# Substitutions in a minibinder against killer suppression protein

Target, a bacterial killer suppression protein: MKVTFKNVKLRKFCESKSSSKKLRARLADLIAAEFVQDLVYGKPHPLKGDRLGQFAVSLEGAERLVFEPSNAQIPYKEDGGIDWAKVTEVCIVFIGDYHD

Starting minibinder, 89 residues: GPRLDENSPPGRRLISLAYAALATDDPERRRALFRRIQRALAEVGLSRPEPALVVKRMARASNRRIREEFKALLASVGIDFDPDAPLDQ

The two are predicted to dock like this:
């Protein structure tokens, strides 16, 4: 998929040589996948509540990699929810420990 | 050496599609995933006849048979696929 970053701080964190092996693997998974729904590693799942419309994969411990769709037209299901089976572009918005 | 690196984008894509196909009980979703696996192999010039991935047969196959077929398929392109690998974290 096309992978972008919400800000330069996130991009530099992900590109740092001190970035964890797991973070690098999850980023490589994002780049390799065609659709968000194809992700399998790190208990990939859509988020709820204050992060509705965002998606997470697990990193070390309670840390997560959080992203949202960045397609020029975001694909929606008829019920108004995001159609993750059709999302082909993502923007990373948060890395760290959080609660839903 | 192996014809496809499992850590390359095409290798990761094939592995992810294989695990997705094992994770679902829905024959229609498995059929769609097998078609995408065939397309991904063709895109890197590694397509082959796939009797085990023939859509009709794979849609009705047991989970054990599908695991064996994916292990053999990915081995044929140089990937040591472990259908029992932990996907957690």
């Amino acid at each position: 998929m096309k992978v972008t970053f919400k800000n330069v701080k996130l991009r530099k964190f992900c590109e740092s040589k001190s970035s964890s092996k797991k973070l690098r693997a999850r980023l490589a998974d994002l780049i390799a996948a065609e659709f968000v729904q194809d992700l399998v590693y790190g208990k990939p799942h859509p988020l709820k509540g204050d992060r509705l419309g965002q998606f997470a994969v697990s990193l070390e411990g309670a840390e997560r990699l959080v992203f949202e769709p960045s397609n020029a037209q975001i694909p929606y299901k008829e019920d108004g929810g995001i159609d993750w089976a059709k999302v082909t572009e993502v923007c990373i918005v948060f890395i760290g420990d959080y609660h839903d | 050496g192996p014809r496809l690196d499992e850590n390359s984008p095409p290798g990761r894509r094939l592995i992810s599609l294989a695990y997705a196909a094992l994770a679902t009980d829905d024959p229609e979703r498995r059929r769609a995933l097998f078609r995408r696996i065939q397309r991904a192999l063709a895109e890197v010039g590694l397509s082959r006849p796939e009797p085990a991935l023939v859509v009709k047969r794979m849609a009705r196959a047991s989970n054990r048979r599908i695991r064996e077929e994916f292990k053999a398929l990915l081995a044929s392109v140089g990937i040591d696929f472990d259908p029992d690998a932990p996907l957690d974290q």

The target site runs from a helix bearing A25, A28, D29, I31 and A32, through an acidic patch at E34 and D38, to a loop spanning V40 to K43. The starting binder meets it with helix 1, helix 2 and its C-terminal loop. All structures and outcomes here come from computation, and none has been measured in an experiment. Each trial is compared with the reference, the best design up to that point.

## Trial 1: R12E and R39E

R12E with R39E is expected to reduce affinity sharply. In the reference, binder R12 in helix 1 lies against target A28 and A32 and forms a salt bridge with D29, while binder R39 in helix 2 pairs with target E34. The variant has no reliable pose. Both glutamates would face acids, so repulsion is a likely cause, though their effects cannot be separated.

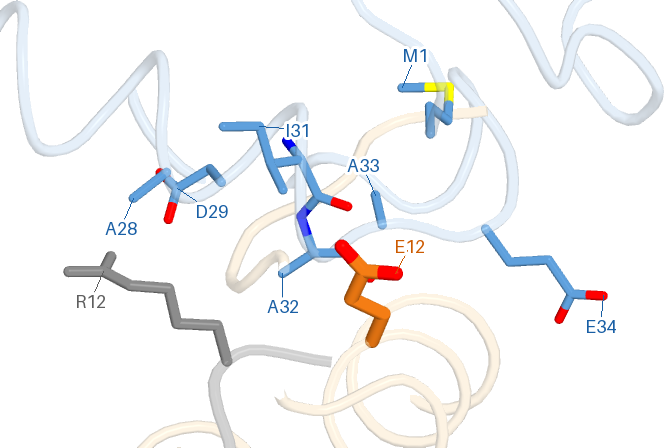
R12E laid onto the reference pose near target A28, D29 and A32, with the old side chain gray, the new one orange and target residues blue. Each close-up shows one of several predicted models, with close polar atoms joined by dashes; a bond that most other predictions lack is treated as absent in the text.

## Trial 2: R12V and R36E

Predicted affinity falls steeply with R12V and R36E. Binder R36 in helix 2 normally bridges target E34 and D38 and rests against F35. The variant cannot be placed with confidence, plausibly because valine cannot pair with target D29 and glutamate brings negative charge to the acidic patch.

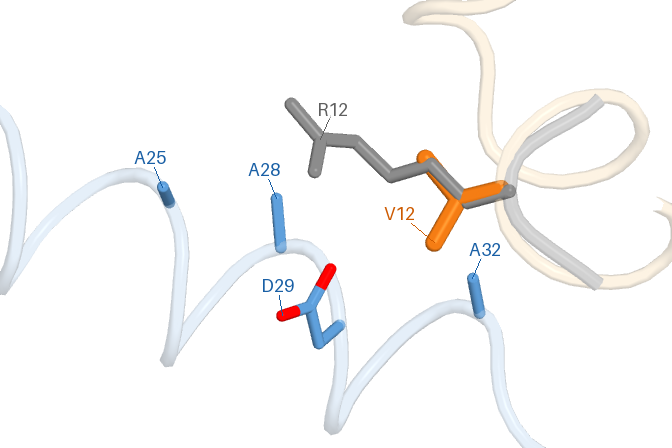
R12V on the reference pose, beside target A25, A28, D29 and A32.

## Trial 3: I15R and Y19H

Together, I15R and Y19H are expected to enhance affinity. Both sit in binder helix 1. I15 only grazes target Y41, whereas the longer, polar R15 hydrogen bonds to it. Binder Y19 lies against target V40 and Y41, and the smaller H19 keeps only V40. The new hydrogen bond may outweigh the lost packing, but neither substitution is tested alone. Both are carried forward.

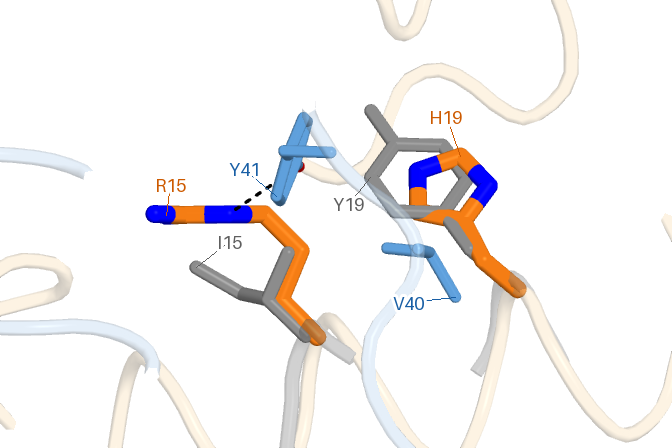
I15R and Y19H beside target V40 and Y41.

## Trial 4: R13Y and L87E

A large loss of affinity is predicted for R13Y with L87E. Binder R13 in helix 1 hydrogen bonds to the backbone of target A32. Binder L87, in the terminal loop, nestles against target V40 and Y41 and makes a backbone-to-backbone hydrogen bond with G42. No dependable pose emerges. Tyrosine may fail to replace the arginine's bond, and a charged glutamate seems ill suited to the hydrophobic patch.

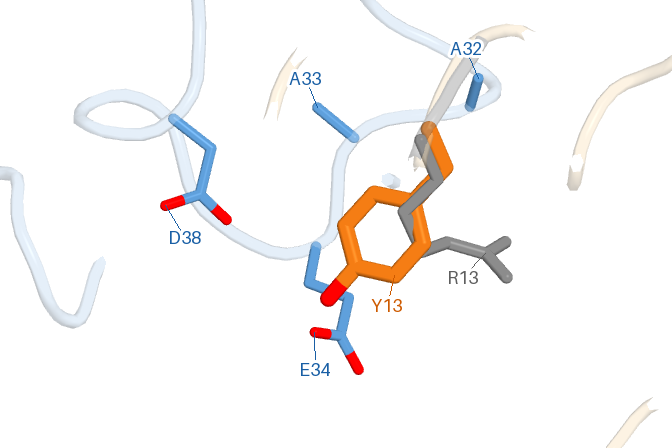
R13Y on the reference pose, near target A32, A33, E34 and D38.

## Trial 5: R12L and R36N

R12L and R36N are expected to reduce affinity greatly. The pose becomes uncertain. Neutral side chains cannot reproduce the arginines' salt bridges to target D29, E34 and D38, which suggests that removing these charges is costly even without reversing them.

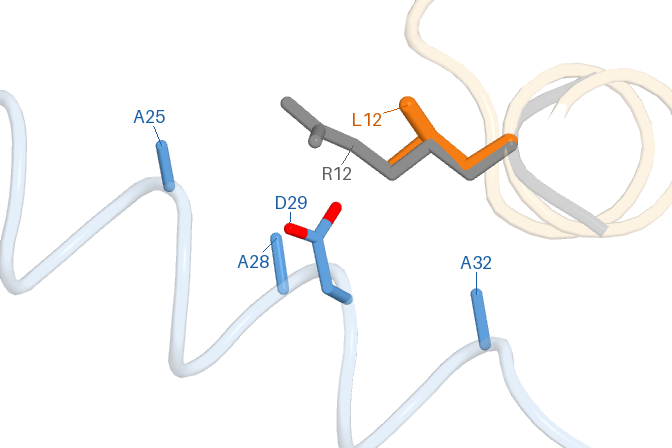
R12L overlaid on the reference pose, with target A25, A28, D29 and A32.

## Trial 6: R12M and L87I

With R12M and L87I, modelled affinity drops far below the reference. Again the binder is not reliably placed. Methionine is long but has no charge for target D29, and isoleucine branches closer to the backbone than leucine, which might disturb the fit at target V40 to G42. Either could be responsible.

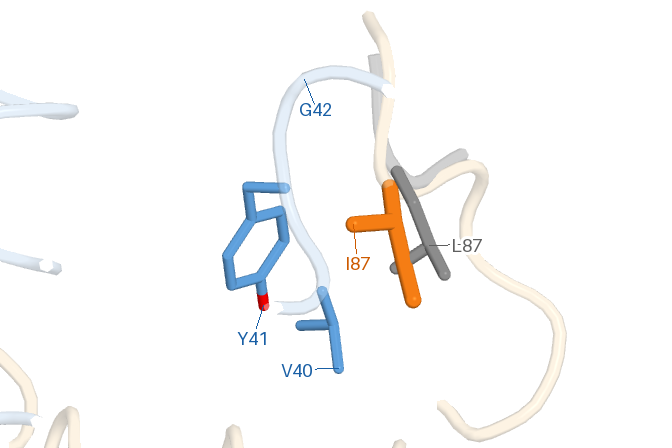
L87I on the reference pose, beside target V40, Y41 and G42.

## Trial 7: P9L and A23K

The pair P9L and A23K is expected to enhance affinity. In binder helix 1, P9 touches target A32, while the larger L9 covers both I31 and A32. Binder A23 has no steady contact, and K23 only brushes target V40. Elsewhere, binder R13 takes over packing against target A32 from R12, and binder R29 gains a salt bridge to target D38 and a hydrogen bond to the Q37 backbone. Broader hydrophobic contact and these new polar links may both contribute. Both substitutions join the reference.

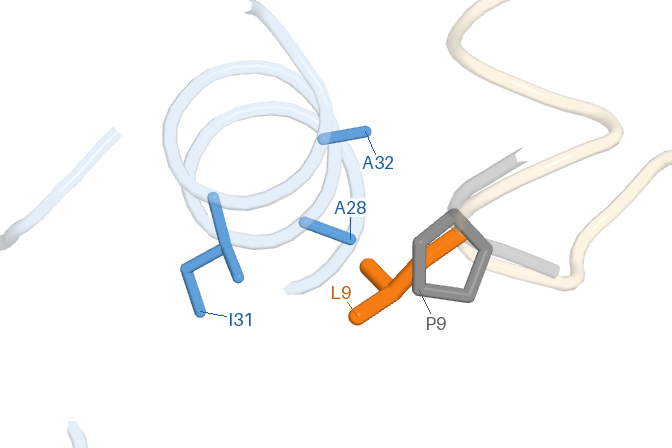
P9L beside target A28, I31 and A32.

## Trial 8: R13E and L87E

Combining R13E with L87E is expected to reduce affinity severely. There is no trustworthy pose. A glutamate side chain cannot donate the hydrogen bond that binder R13 gives to target A32, and L87E again puts charge where leucine meets target V40 and Y41. Both pairs containing L87E fare badly, consistent with a need for nonpolar packing there.

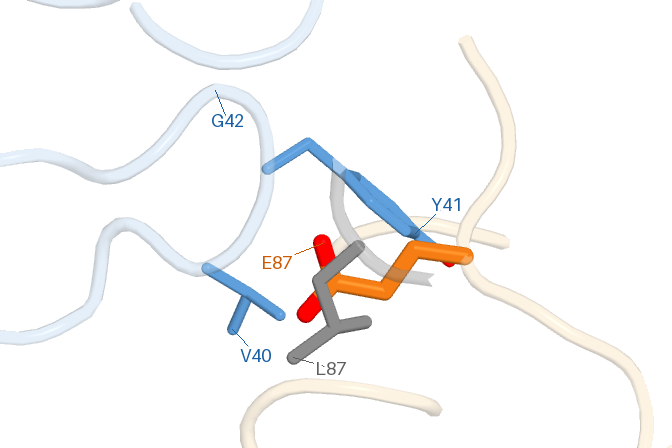
L87E with target V40, Y41 and G42.

## Trial 9: L46V and N63Q

Predicted affinity rises with L46V and N63Q. Binder position 46 is in a loop and 63 in helix 4, and neither has a steady target contact before or after. Binder D88 trades a backbone hydrogen bond to target K22 for packing against K43, but the contacts do not clearly explain the gain. Both substitutions are kept.

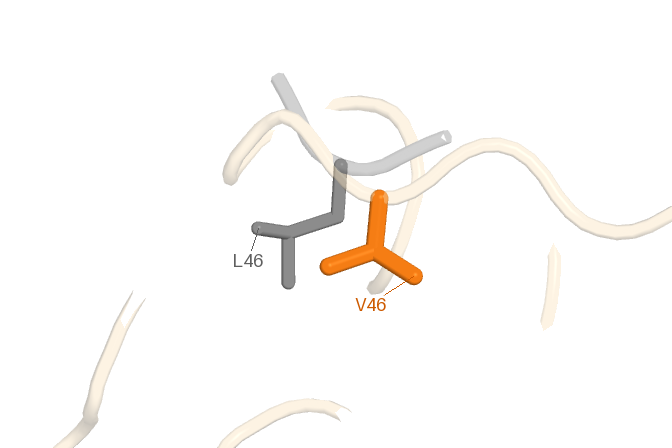
L46V, with no target residue close enough to draw.

## Trial 10: H19L and L33R

H19L with L33R is expected to reduce affinity by a wide margin. Locally, both add contacts: binder L19 reaches target Y41 as well as V40, and R33 in helix 2 turns a glancing contact with target D38 into a salt bridge, also bonding to the Q37 backbone. However, binder R29 loses its own bond to Q37, R12 loses a bond to the backbone of target A25, and L87 comes off target V40. The new side chains may compete with established partners for the same surface.

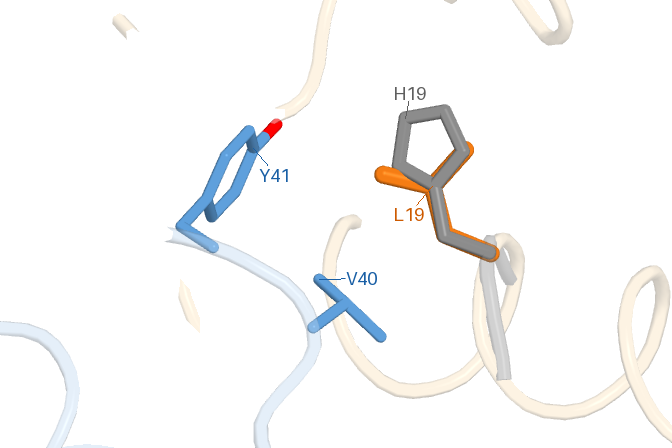
H19L beside target V40 and Y41.

## Trial 11: R36W and D88N

Much weaker binding is predicted for R36W with D88N. The variant's placement is unreliable. Tryptophan cannot replace the salt bridges from binder R36 to target E34 and D38, and asparagine removes a negative charge next to target K43. Both changes could spoil the charge match.

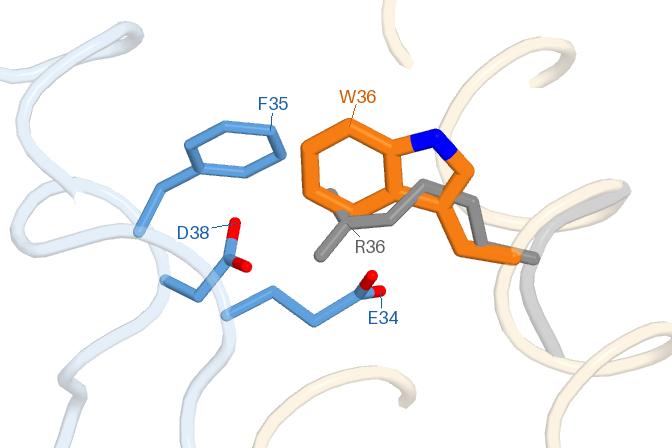
R36W on the reference pose, near target E34, F35 and D38.

## Trial 12: R15T and S16R

R15T and S16R are expected to reduce affinity markedly. No convincing pose results. Threonine is probably too short to keep the hydrogen bond to target Y41. Binder S16 in helix 1 lightly touches target D38, V40 and Y41, and an arginine may be too bulky for that space.

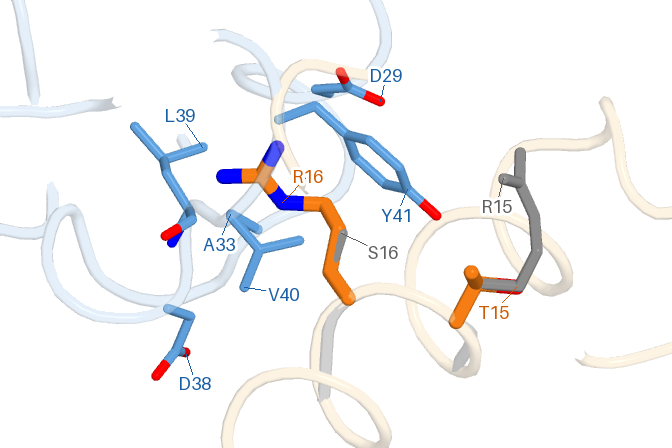
R15T and S16R on the reference pose, near target D38, V40 and Y41.

## Trial 13: L9K and R15W

Computed affinity is far lower with L9K and R15W. Binder K9 still lies against target I31 and A32, and W15 both hydrogen bonds to target Y41 and packs against it. Binder R12 regains contact with target A32, while R13 exchanges its bond to the A32 backbone for a salt bridge with target E34. These contacts do not readily explain so large a loss, though placing lysine on a nonpolar patch may be costly.

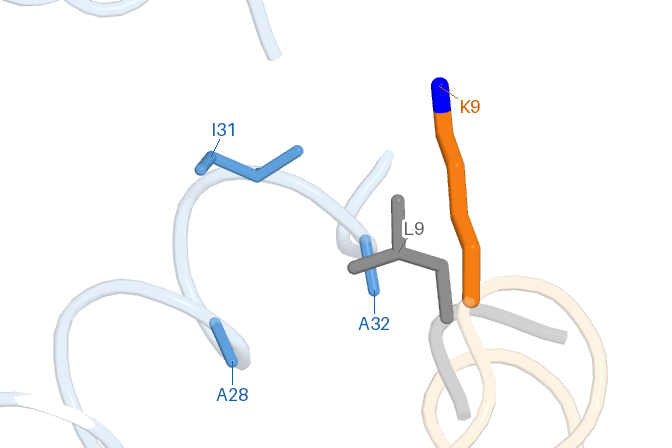
L9K beside target A28, I31 and A32.

## Trial 14: R13E and Q89R

R13E with Q89R is expected to reduce affinity. Binder E13 still touches target A32, but loses the hydrogen bond and sits near the like-charged target E34. At the binder's terminus, Q89 skims target K22, whereas R89 makes a backbone hydrogen bond to target R26. Binder D88 also shifts from target K43 back to K22. The lost bond and repulsion at position 13 are a plausible cause, though the tail changes too.

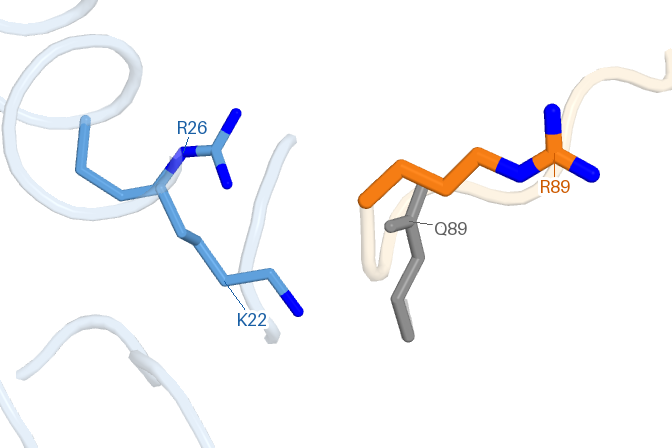
Q89R near target K22 and R26, with the old binder laid onto the new pose.

## Trial 15: R15P and R36P

Introducing R15P and R36P causes a steep fall in predicted affinity. The complex is not confidently modelled. Proline can supply neither the hydrogen bond to target Y41 nor the salt bridges to E34 and D38, and it may also distort both binder helices.

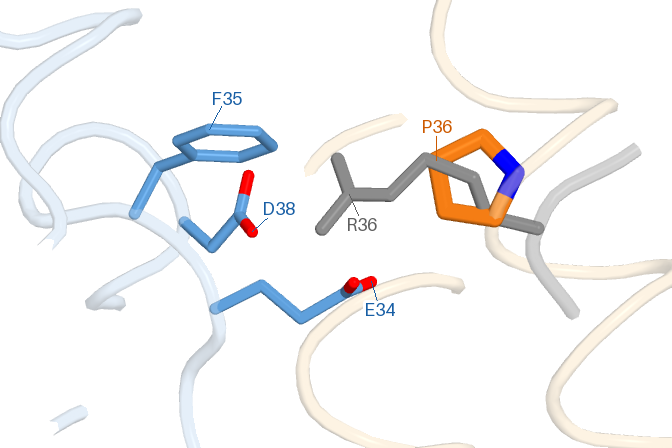
R36P overlaid on the reference pose, with target E34, F35 and D38.

## Trial 16: R12Y and H19D

R12Y plus H19D is expected to reduce affinity strongly. In the reference, binder R12 engages target A25, A28 and D29, and binder H19 rests on target V40. The variant has no reliable pose, perhaps because tyrosine forfeits the salt bridge while aspartate sets a charge against valine.

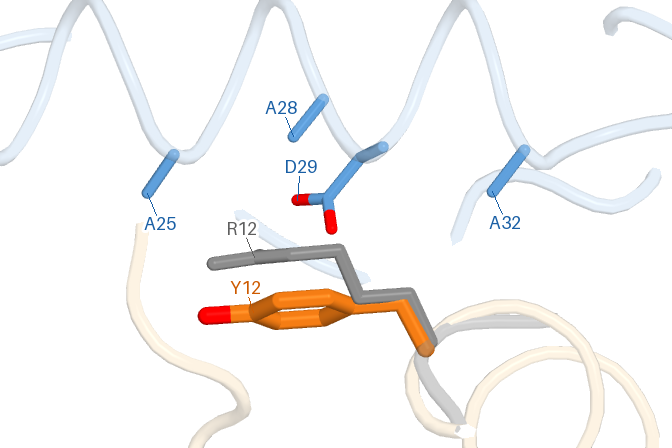
R12Y on the reference pose, near target A25, A28, D29 and A32.

## Trial 17: L9Q and R36Q

The prediction for L9Q with R36Q is a large drop in affinity. The binding pose is again uncertain. Glutamine is probably too polar to replace leucine against target I31 and A32, and it lacks arginine's charge for target E34 and D38.

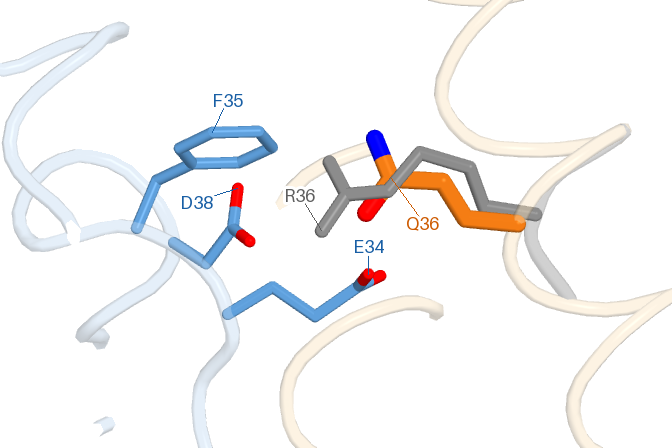
R36Q on the reference pose, beside target E34, F35 and D38.

## The resulting design

The best design is that of trial 9, carrying P9L, I15R, Y19H, A23K, L46V and N63Q. Its interface is confidently modelled, and its predicted affinity is far above that of the start.

Final sequence: GPRLDENSLPGRRLRSLAHAALKTDDPERRRALFRRIQRALAEVGVSRPEPALVVKRMARASQRRIREEFKALLASVGIDFDPDAPLDQ

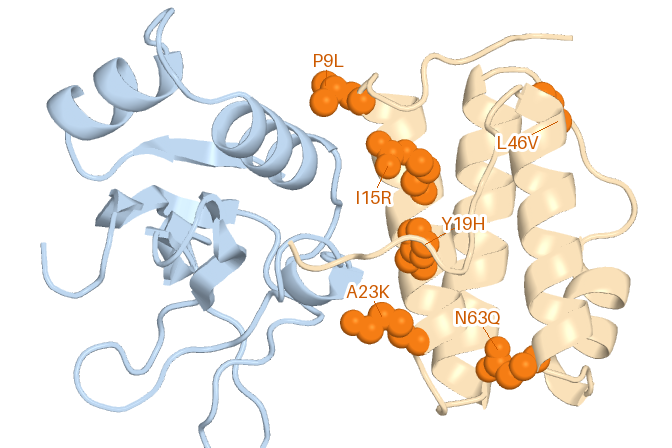
The final complex, with the target pale blue, the binder pale orange and side chains that differ from the start as orange spheres.

## What this target wants from a binder

The predictions favor arginines facing the target's acids: binder R12 at target D29, R36 at E34 and D38, and R29 at D38. Every variant replacing R12 or R36 fares far worse, although substitutions always come in pairs, so individual roles remain inferences. Binder R13 and R15 add long side chains that hydrogen bond to the target's A32 backbone and to Y41, respectively.

At the nonpolar patches, the predictions favor leucine at binder position 9 against target I31 and A32, histidine at 19 against V40, and leucine at 87 against V40 and Y41, with its backbone bonded to G42. Binder D88 sits alongside, against target K43.

They disfavor acidic or neutral replacements for the central arginines, charged residues at binder positions 9, 19 and 87, prolines at 15 and 36, and added contacts that come at the expense of existing ones.